A tryptophan, the first of two side by side in a helix, marked the site on the bacterial mitomycin resistance protein where a 63-residue minibinder was placed. All structures and effects on binding described here were computed predictions, and none was measured.

Target sequence: MNPDKVDRSRVSTHTDLPNIGKAGAKDLELLGIHTPEQLKSQCPFEMYARLCQQTATRHDPCVIDVFISITRFINGEAPRPWWAYTAERKQVLQDKQ

Starting binder: SEEEEFLREARRLENQILAEIKRKGLSRRALMQKLSYHLRQAESYDDYIWILKGFLAFVRSIQ

Folding the sequences together gives this model.
């Protein structure tokens, strides 16, 4: 969903989350994440690694930015577009070399 | 019509994205694959336009 349309009080399914549509909801189901609430304990970098392993595909790193956006949102941060997290994600990945 | 306005605006933004990609010497294939992923998240004309505007801003921010 467009982050500007997200209403925290009405979040019940994956597509109610910021930056998540049908394709993103499918990815979350593949990861065994069946409710938005389950994101509270998830690490976006581990989610990305698991998605790549389960699909045998190296997904675009912006998928990490999407996963950051939803995990932060569910833990209380305002809904923001995925590209708000790109710089932070790149910094984290550089530090993990 | 609403659809005609949507198609015109979408084409305009897509052309701006492609122009920025070319101007910056970026990989058209890699960036269009990235855009395609986000466009599949759209559930309305407004979502689609919002994604294109955001992606244009994203491409402009590279380097």
């Amino acid at each position: 969903m467009n982050p500007d349309k997200v209403d925290r009080s009405r979040v019940s399914t994956h597509t109610d989350l910021p930056n998540i549509g049908k394709a993103g909801a499918k990815d979350l189901e593949l990861l065994g994440i069946h409710t938005p609430e389950q994101l509270k304990s998830q690490c976006p970098f581990e989610m990305y690694a698991r998605l790549c392993q389960q699909t045998a595909t190296r997904h675009d790193p912006c998928v990490i930015d999407v996963f950051i956006s939803i995990t932060r949102f569910i833990n209380g941060e305002a809904p923001r577009p995925w590209w708000a997290y790109t710089a932070e994600r790149k910094q984290v990945l550089q530090d993990k070399q | 019509s609403e659809e005609e306005e949507f198609l015109r605006e979408a084409r305009r933004l897509e052309n701006q994205i492609l122009a920025e990609i070319k101007r910056k010497g970026l990989s058209r294939r890699a960036l269009m694959q990235k855009l395609s992923y986000h466009l599949r998240q759209a559930e309305s004309y407004d979502d689609y336009i919002w994604i294109l505007k955001g992606f244009l801003a994203f491409v402009r921010s590279i380097q």

The binder met the target with its second and third helices. From the second, Lys34 formed a salt bridge with target Asp60 and lay against Cys62, while Tyr37 rested on target Val63. Binder His38 touched target Cys62 and Trp82, hydrogen bonding to the latter, and Gln41 bonded to the target backbone at Gly21 and Gly24. From the third helix, Asp47 paired with target Lys5, and Trp50 lay against target Asn2, Pro3, Pro81 and Trp83. Binder Phe55 met target Trp82, and Phe58 met both Trp82 and Trp83.

A script chose the mutations. Each variant was built on the working design, the best so far, and replaced it only if predicted to be better.

The model said Tyr37Val weakened the interface. The binder's tyrosine had rested on target Val63, and with valine there the complex could not be placed reliably. A short, branched side chain probably could not span the same gap, and valine is also less comfortable in a helix.

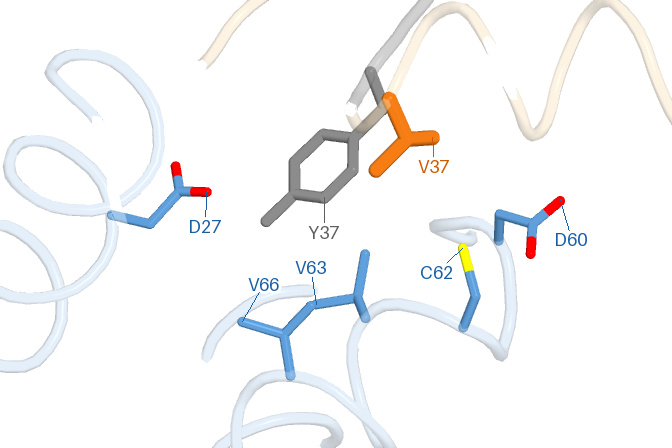
Tyr37Val near target Asp60, Cys62 and Val63, with the old side chain in gray, the new one in orange and target residues in blue. The close-ups each come from a single predicted structure, whose polar contacts are dashed; the discussion ignores those that don't recur across predictions.

The next change was Asp47Val, and the predicted hold on the target was looser. Valine has no charge with which to continue the aspartate's salt bridge to target Lys5, and no dependable binding arrangement emerged. That charge pair may have helped secure the third helix near the target's amino terminus.

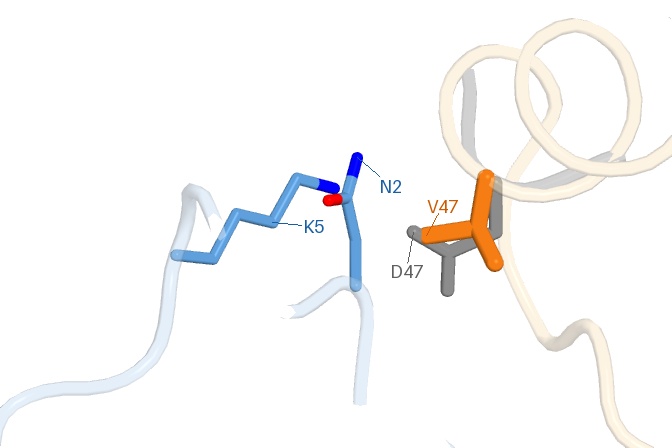
Asp47Val, laid onto the earlier design's pose, with target Asn2 and Lys5.

The binder carrying Gly54Ser outperformed the working design in predicted binding. Glycine, in the third helix, had only grazed target Trp83. Serine made hydrogen bonds to that residue, including one involving backbone, and binder Ala57 now settled against Trp83 too. A small hydroxyl-bearing side chain apparently reached a polar partner without crowding it. Gly54Ser was carried forward.

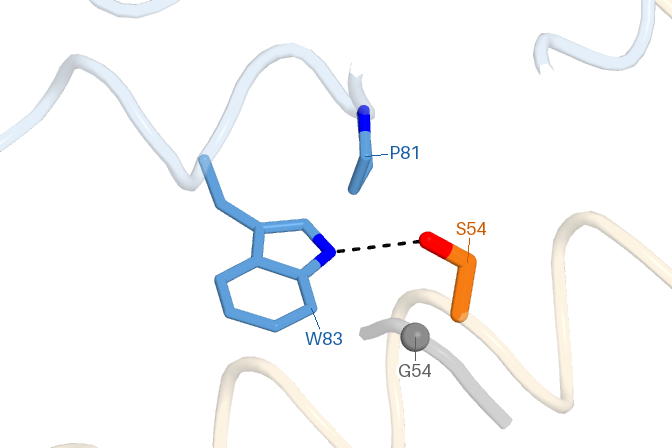
Gly54Ser with target Pro81 and Trp83.

When Ala30Ser+His38Met was assessed, it fell far below the working design in the prediction. Binder Ala30 had no consistent target contact, whereas His38 had fitted against target Cys62 and Trp82. Methionine lacks the ring nitrogens suited to bonding with Trp82, which may explain why the docking became uncertain, although the two mutations were not separated.

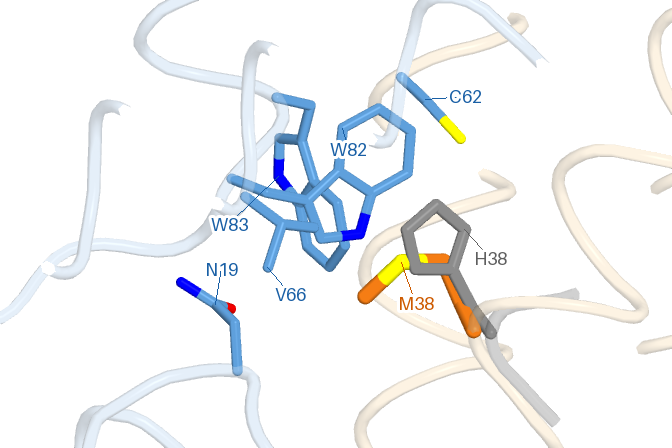
His38Met with target Cys62, Val66, Trp82 and Trp83.

According to the model, Lys34Tyr+Gln41Ser greatly weakened the interface. Tyrosine removed the positive charge that had paired with target Asp60, and serine was probably too short to reach the backbone of target Gly21 and Gly24. The variant had no trustworthy bound structure, and either loss could have been responsible.

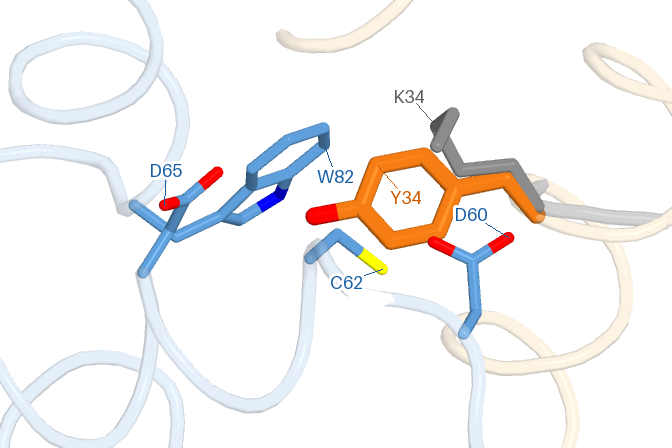
Lys34Tyr, laid onto the earlier design's pose, with target Asp60, Cys62 and Trp82.

With Glu43Tyr+Ser61Leu, the computed hold was much looser. Binder Glu43, in a loop, had brushed target Thr15, Gly21 and Lys22, while Ser61, in the third helix, had just reached target Trp83. Both replacements added bulk at the fringe of the interface, but the binder's position was too uncertain to show whether crowding was the cause.

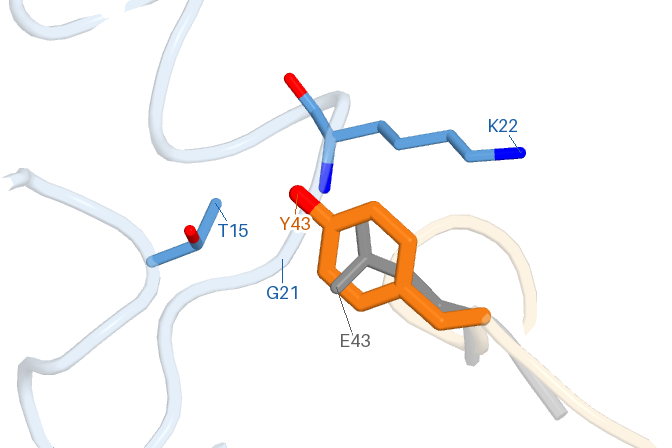
Glu43Tyr with target Thr15, Gly21 and Lys22.

The variant bearing Gln41Tyr+Trp50Leu was expected to bind far less well than the working design. Glutamine's amide, which can both donate and accept hydrogen bonds, had engaged the backbone of target Gly21 and Gly24, a role a bulky phenol would struggle to copy. Leucine could not reproduce the tryptophan's hydrogen bond to target Asn2 or its flat face against Pro3. No convincing complex resulted, and neither mutation could be singled out.

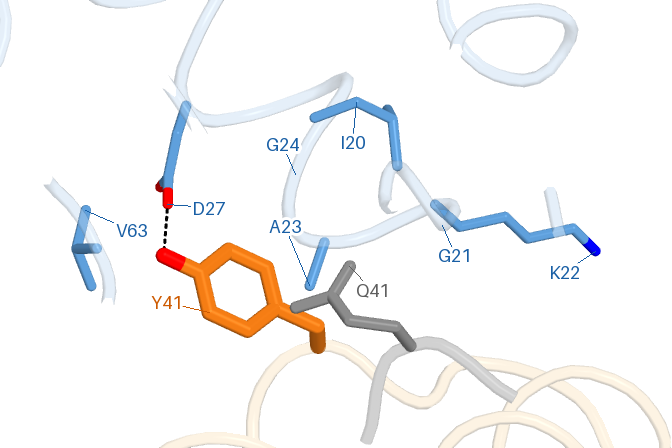
Gln41Tyr with target Gly21, Ala23, Gly24 and Asp27.

On assessment, Glu14Met was predicted to perform about like the working design. This position lay in the binder's first helix, and neither side chain made lasting contact with the target, which probably explains the indifference. The mutation was not kept.

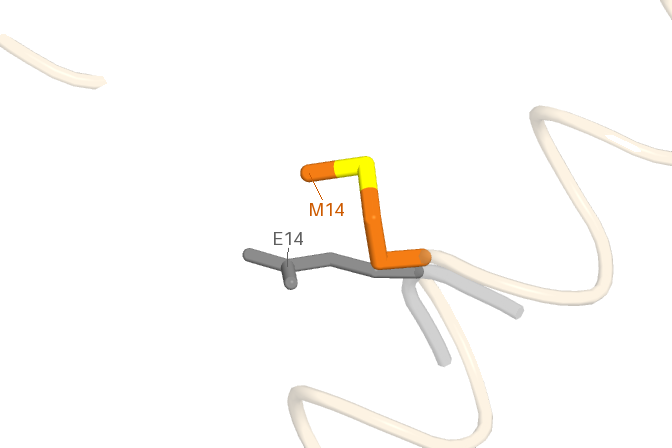
Glu14Met, with no target residue close enough to be drawn.

The model indicated that Arg40Glu sharply weakened the interface. Both side chains, on the second helix, only skimmed target Ala23, so the contacts did not explain the result. Reversing the charge might have disturbed longer-range electrostatics or the binder's own helices.

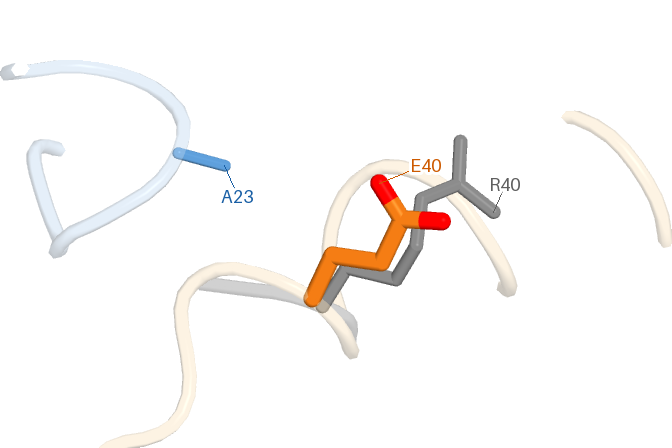
Arg40Glu with target Ala23.

The change to Phe55Val left the predicted grip much looser. The binder's phenylalanine had leaned on target Trp82, and with valine the model could not settle on a placement. Valine is also hydrophobic, so the position seemed to need reach or a broad ring as well.

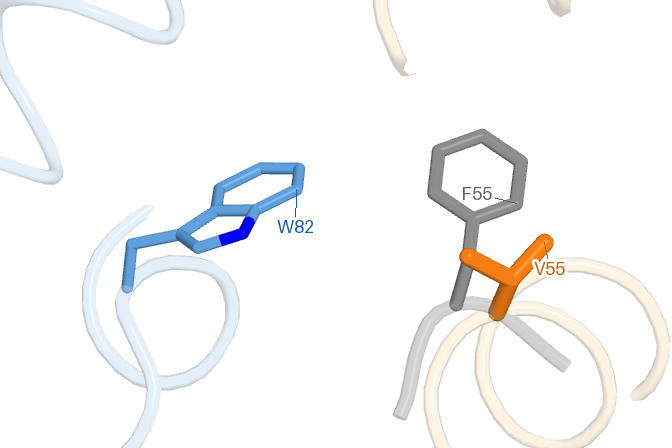
Phe55Val with target Trp82.

Carrying Phe55Leu+Phe58Leu, the binder trailed the working design by a wide margin in modelled binding. The phenylalanines had together covered target Trp82 and Trp83, and the leucines gave no reliable complex. This suggested that the tryptophans preferred aromatic partners, although the share belonging to binder position 58 was not isolated.

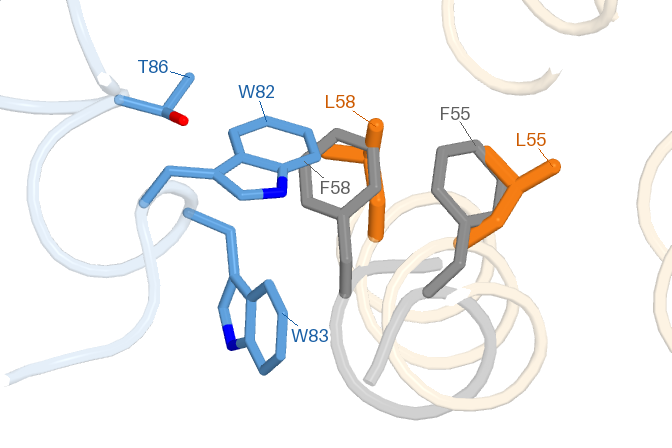
Phe55Leu+Phe58Leu with target Trp82, Trp83 and Thr86.

Met32Leu+His38Phe was assessed as far poorer than the working design in predicted binding. Binder position 32 had no steady contact before or after. Phe38 still lay against target Cys62 and Trp82 but lacked histidine's hydrogen bond to Trp82. Elsewhere, binder Gln41 lost its bonds to the target backbone, and Ser54 lost a bond to target Trp83. Histidine's polar ring may have kept the interface aligned, a reading that also fits the methionine variant, though both included a second mutation.

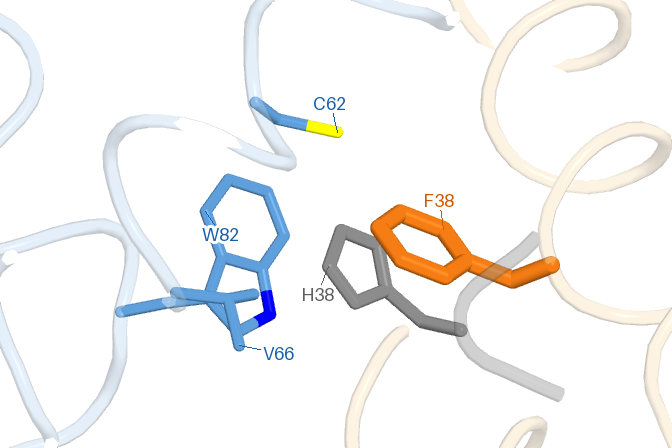
His38Phe with target Cys62, Val66 and Trp82.

The model judged that Tyr37Phe severely weakened the interface. Only a hydroxyl was removed, yet the binder could no longer be positioned with confidence. Tyrosine's packing against target Val63 did not account for this. Since valine also lacked the hydroxyl, that group may have had a polar role that the contacts did not reveal.

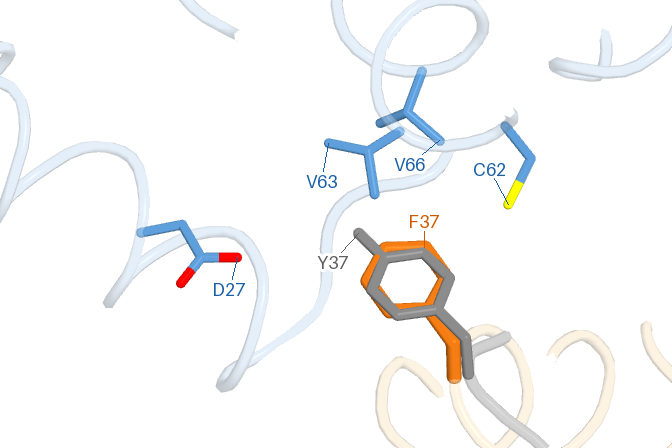
Tyr37Phe with target Asp27, Cys62, Val63 and Val66.

The next change was Glu43Tyr alone, and the computed hold was looser. Where glutamate had made glancing contact, tyrosine pressed against target Thr15, Gly21 and Lys22 and hydrogen bonded to the Lys22 backbone. These added contacts did not explain the decline, a reminder that touching more of a target need not help. The larger drop with Glu43Tyr+Ser61Leu suggested that the leucine had added a cost in that pair.

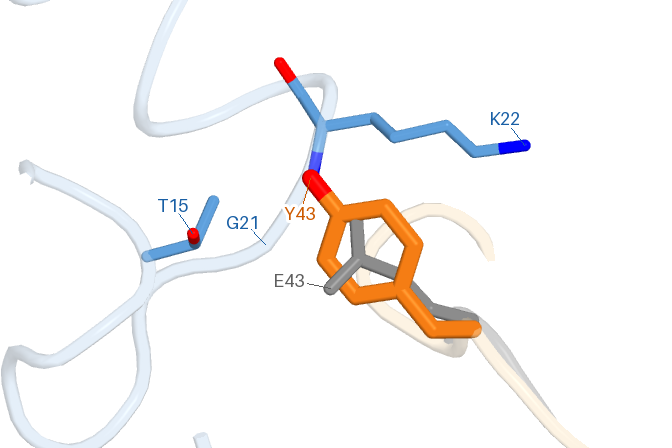
Glu43Tyr beside target Thr15, Gly21 and Lys22.

The binder carrying Gln33Arg+Trp50Tyr far outperformed the working design in predicted binding. Tyr50 stayed against target Asn2 and Pro3, without the tryptophan's hydrogen bond to Asn2. Position 33, in the second helix, had no persistent contact as either residue. The contacts offered no clear reason for so large a gain: a smaller ring may have fitted better, or the added positive charge may have helped at a distance. Both mutations joined Gly54Ser in the working design.

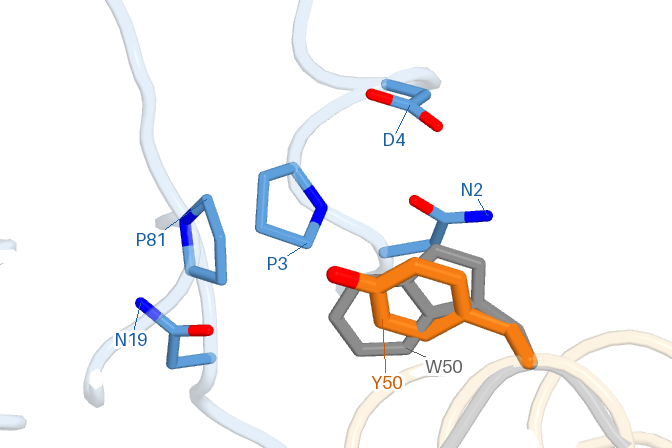
Trp50Tyr with target Asn2, Pro3 and Pro81.

When Lys34Tyr+Tyr37Trp was assessed, its predicted binding fell far short of the working design. The lysine's salt bridge to target Asp60 was no longer possible, and a larger ring without a hydroxyl replaced the tyrosine on target Val63. No credible docking remained. Both variants containing Lys34Tyr had fared badly, consistent with a need for the charge, but each had also altered another interface residue.

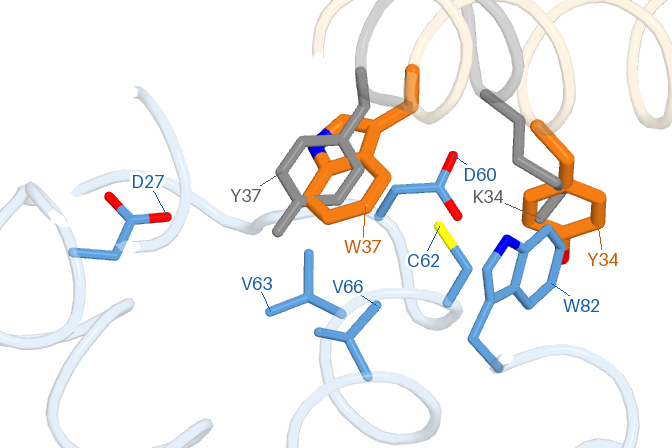
Lys34Tyr+Tyr37Trp with target Asp60, Cys62, Val63 and Trp82.

The model said Glu43Gln+Ser54Asn left the interface about as strong as before. Glutamine touched target Thr15 as glutamate had, asparagine preserved the hydrogen bonding to target Trp83, and binder Ser61 came to rest against Trp83. Both positions appeared to tolerate a similar polar residue, but the working design stayed as it was.

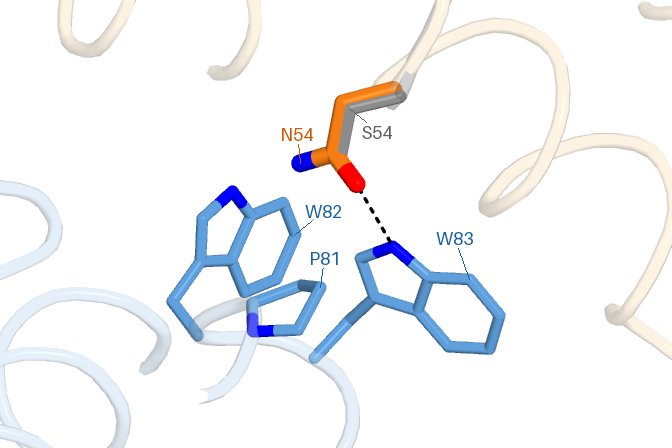
Ser54Asn with target Pro81, Trp82 and Trp83.

With Glu3Arg+Leu31Met, the predicted hold was tighter. Neither position, in the binder's first and second helices respectively, touched the target consistently before or after. The new feature was that binder Lys34 lay close to target Arg89, a meeting of like charges that could hardly explain a gain. An indirect effect on overall charge or helix packing was possible, and both mutations were kept.

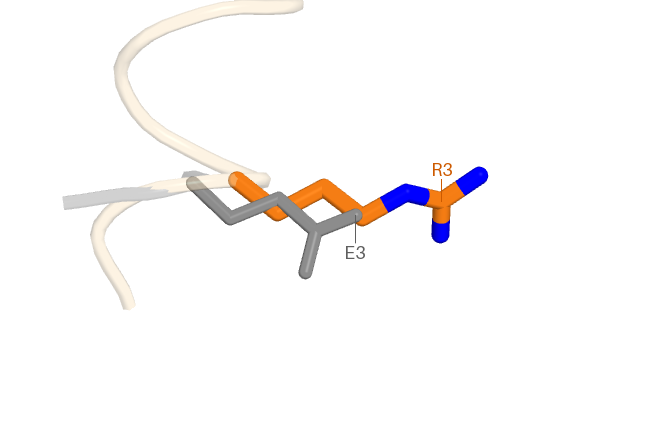
Glu3Arg, with no target residue near enough to be drawn.

That variant was the best overall. It carried Glu3Arg+Leu31Met+Gln33Arg+Trp50Tyr+Gly54Ser and was predicted to bind far better than the starting binder. In its confidently modelled interface, binder Arg33 now joined Lys34 in forming salt bridges to target Asp60.

Final binder: SEREEFLREARRLENQILAEIKRKGLSRRAMMRKLSYHLRQAESYDDYIYILKSFLAFVRSIQ

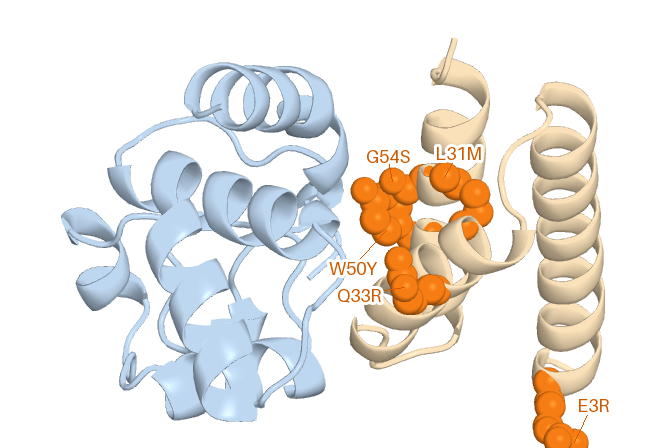
The whole final complex, with the target in pale blue, the binder in pale orange and side chains that differ from the start as orange spheres.

The predictions favored a binder that met target Trp82 and Trp83 with both rings and hydrogen bonds: phenylalanines at binder positions 55 and 58, histidine at 38, and a small polar residue, serine or asparagine, at 54, with Ala57 alongside. Around that center, they favored Tyr37, hydroxyl included, against target Val63, Gln41 reaching the backbone of target Gly21 and Gly24, and Tyr50 against target Asn2 and Pro3. Complementary charges completed the site, with binder Arg33 and Lys34 facing target Asp60 and binder Asp47 facing target Lys5. The preferences at 33, 34, 38, 41, 50 and 58 rested on paired mutations and were therefore less certain.

The predictions argued against exchanging interface rings for smaller aliphatic side chains, replacing hydrogen-bonding or charged groups with nonpolar ones at the interface, reversing the charge of binder Arg40, or putting tyrosine at loop position 43.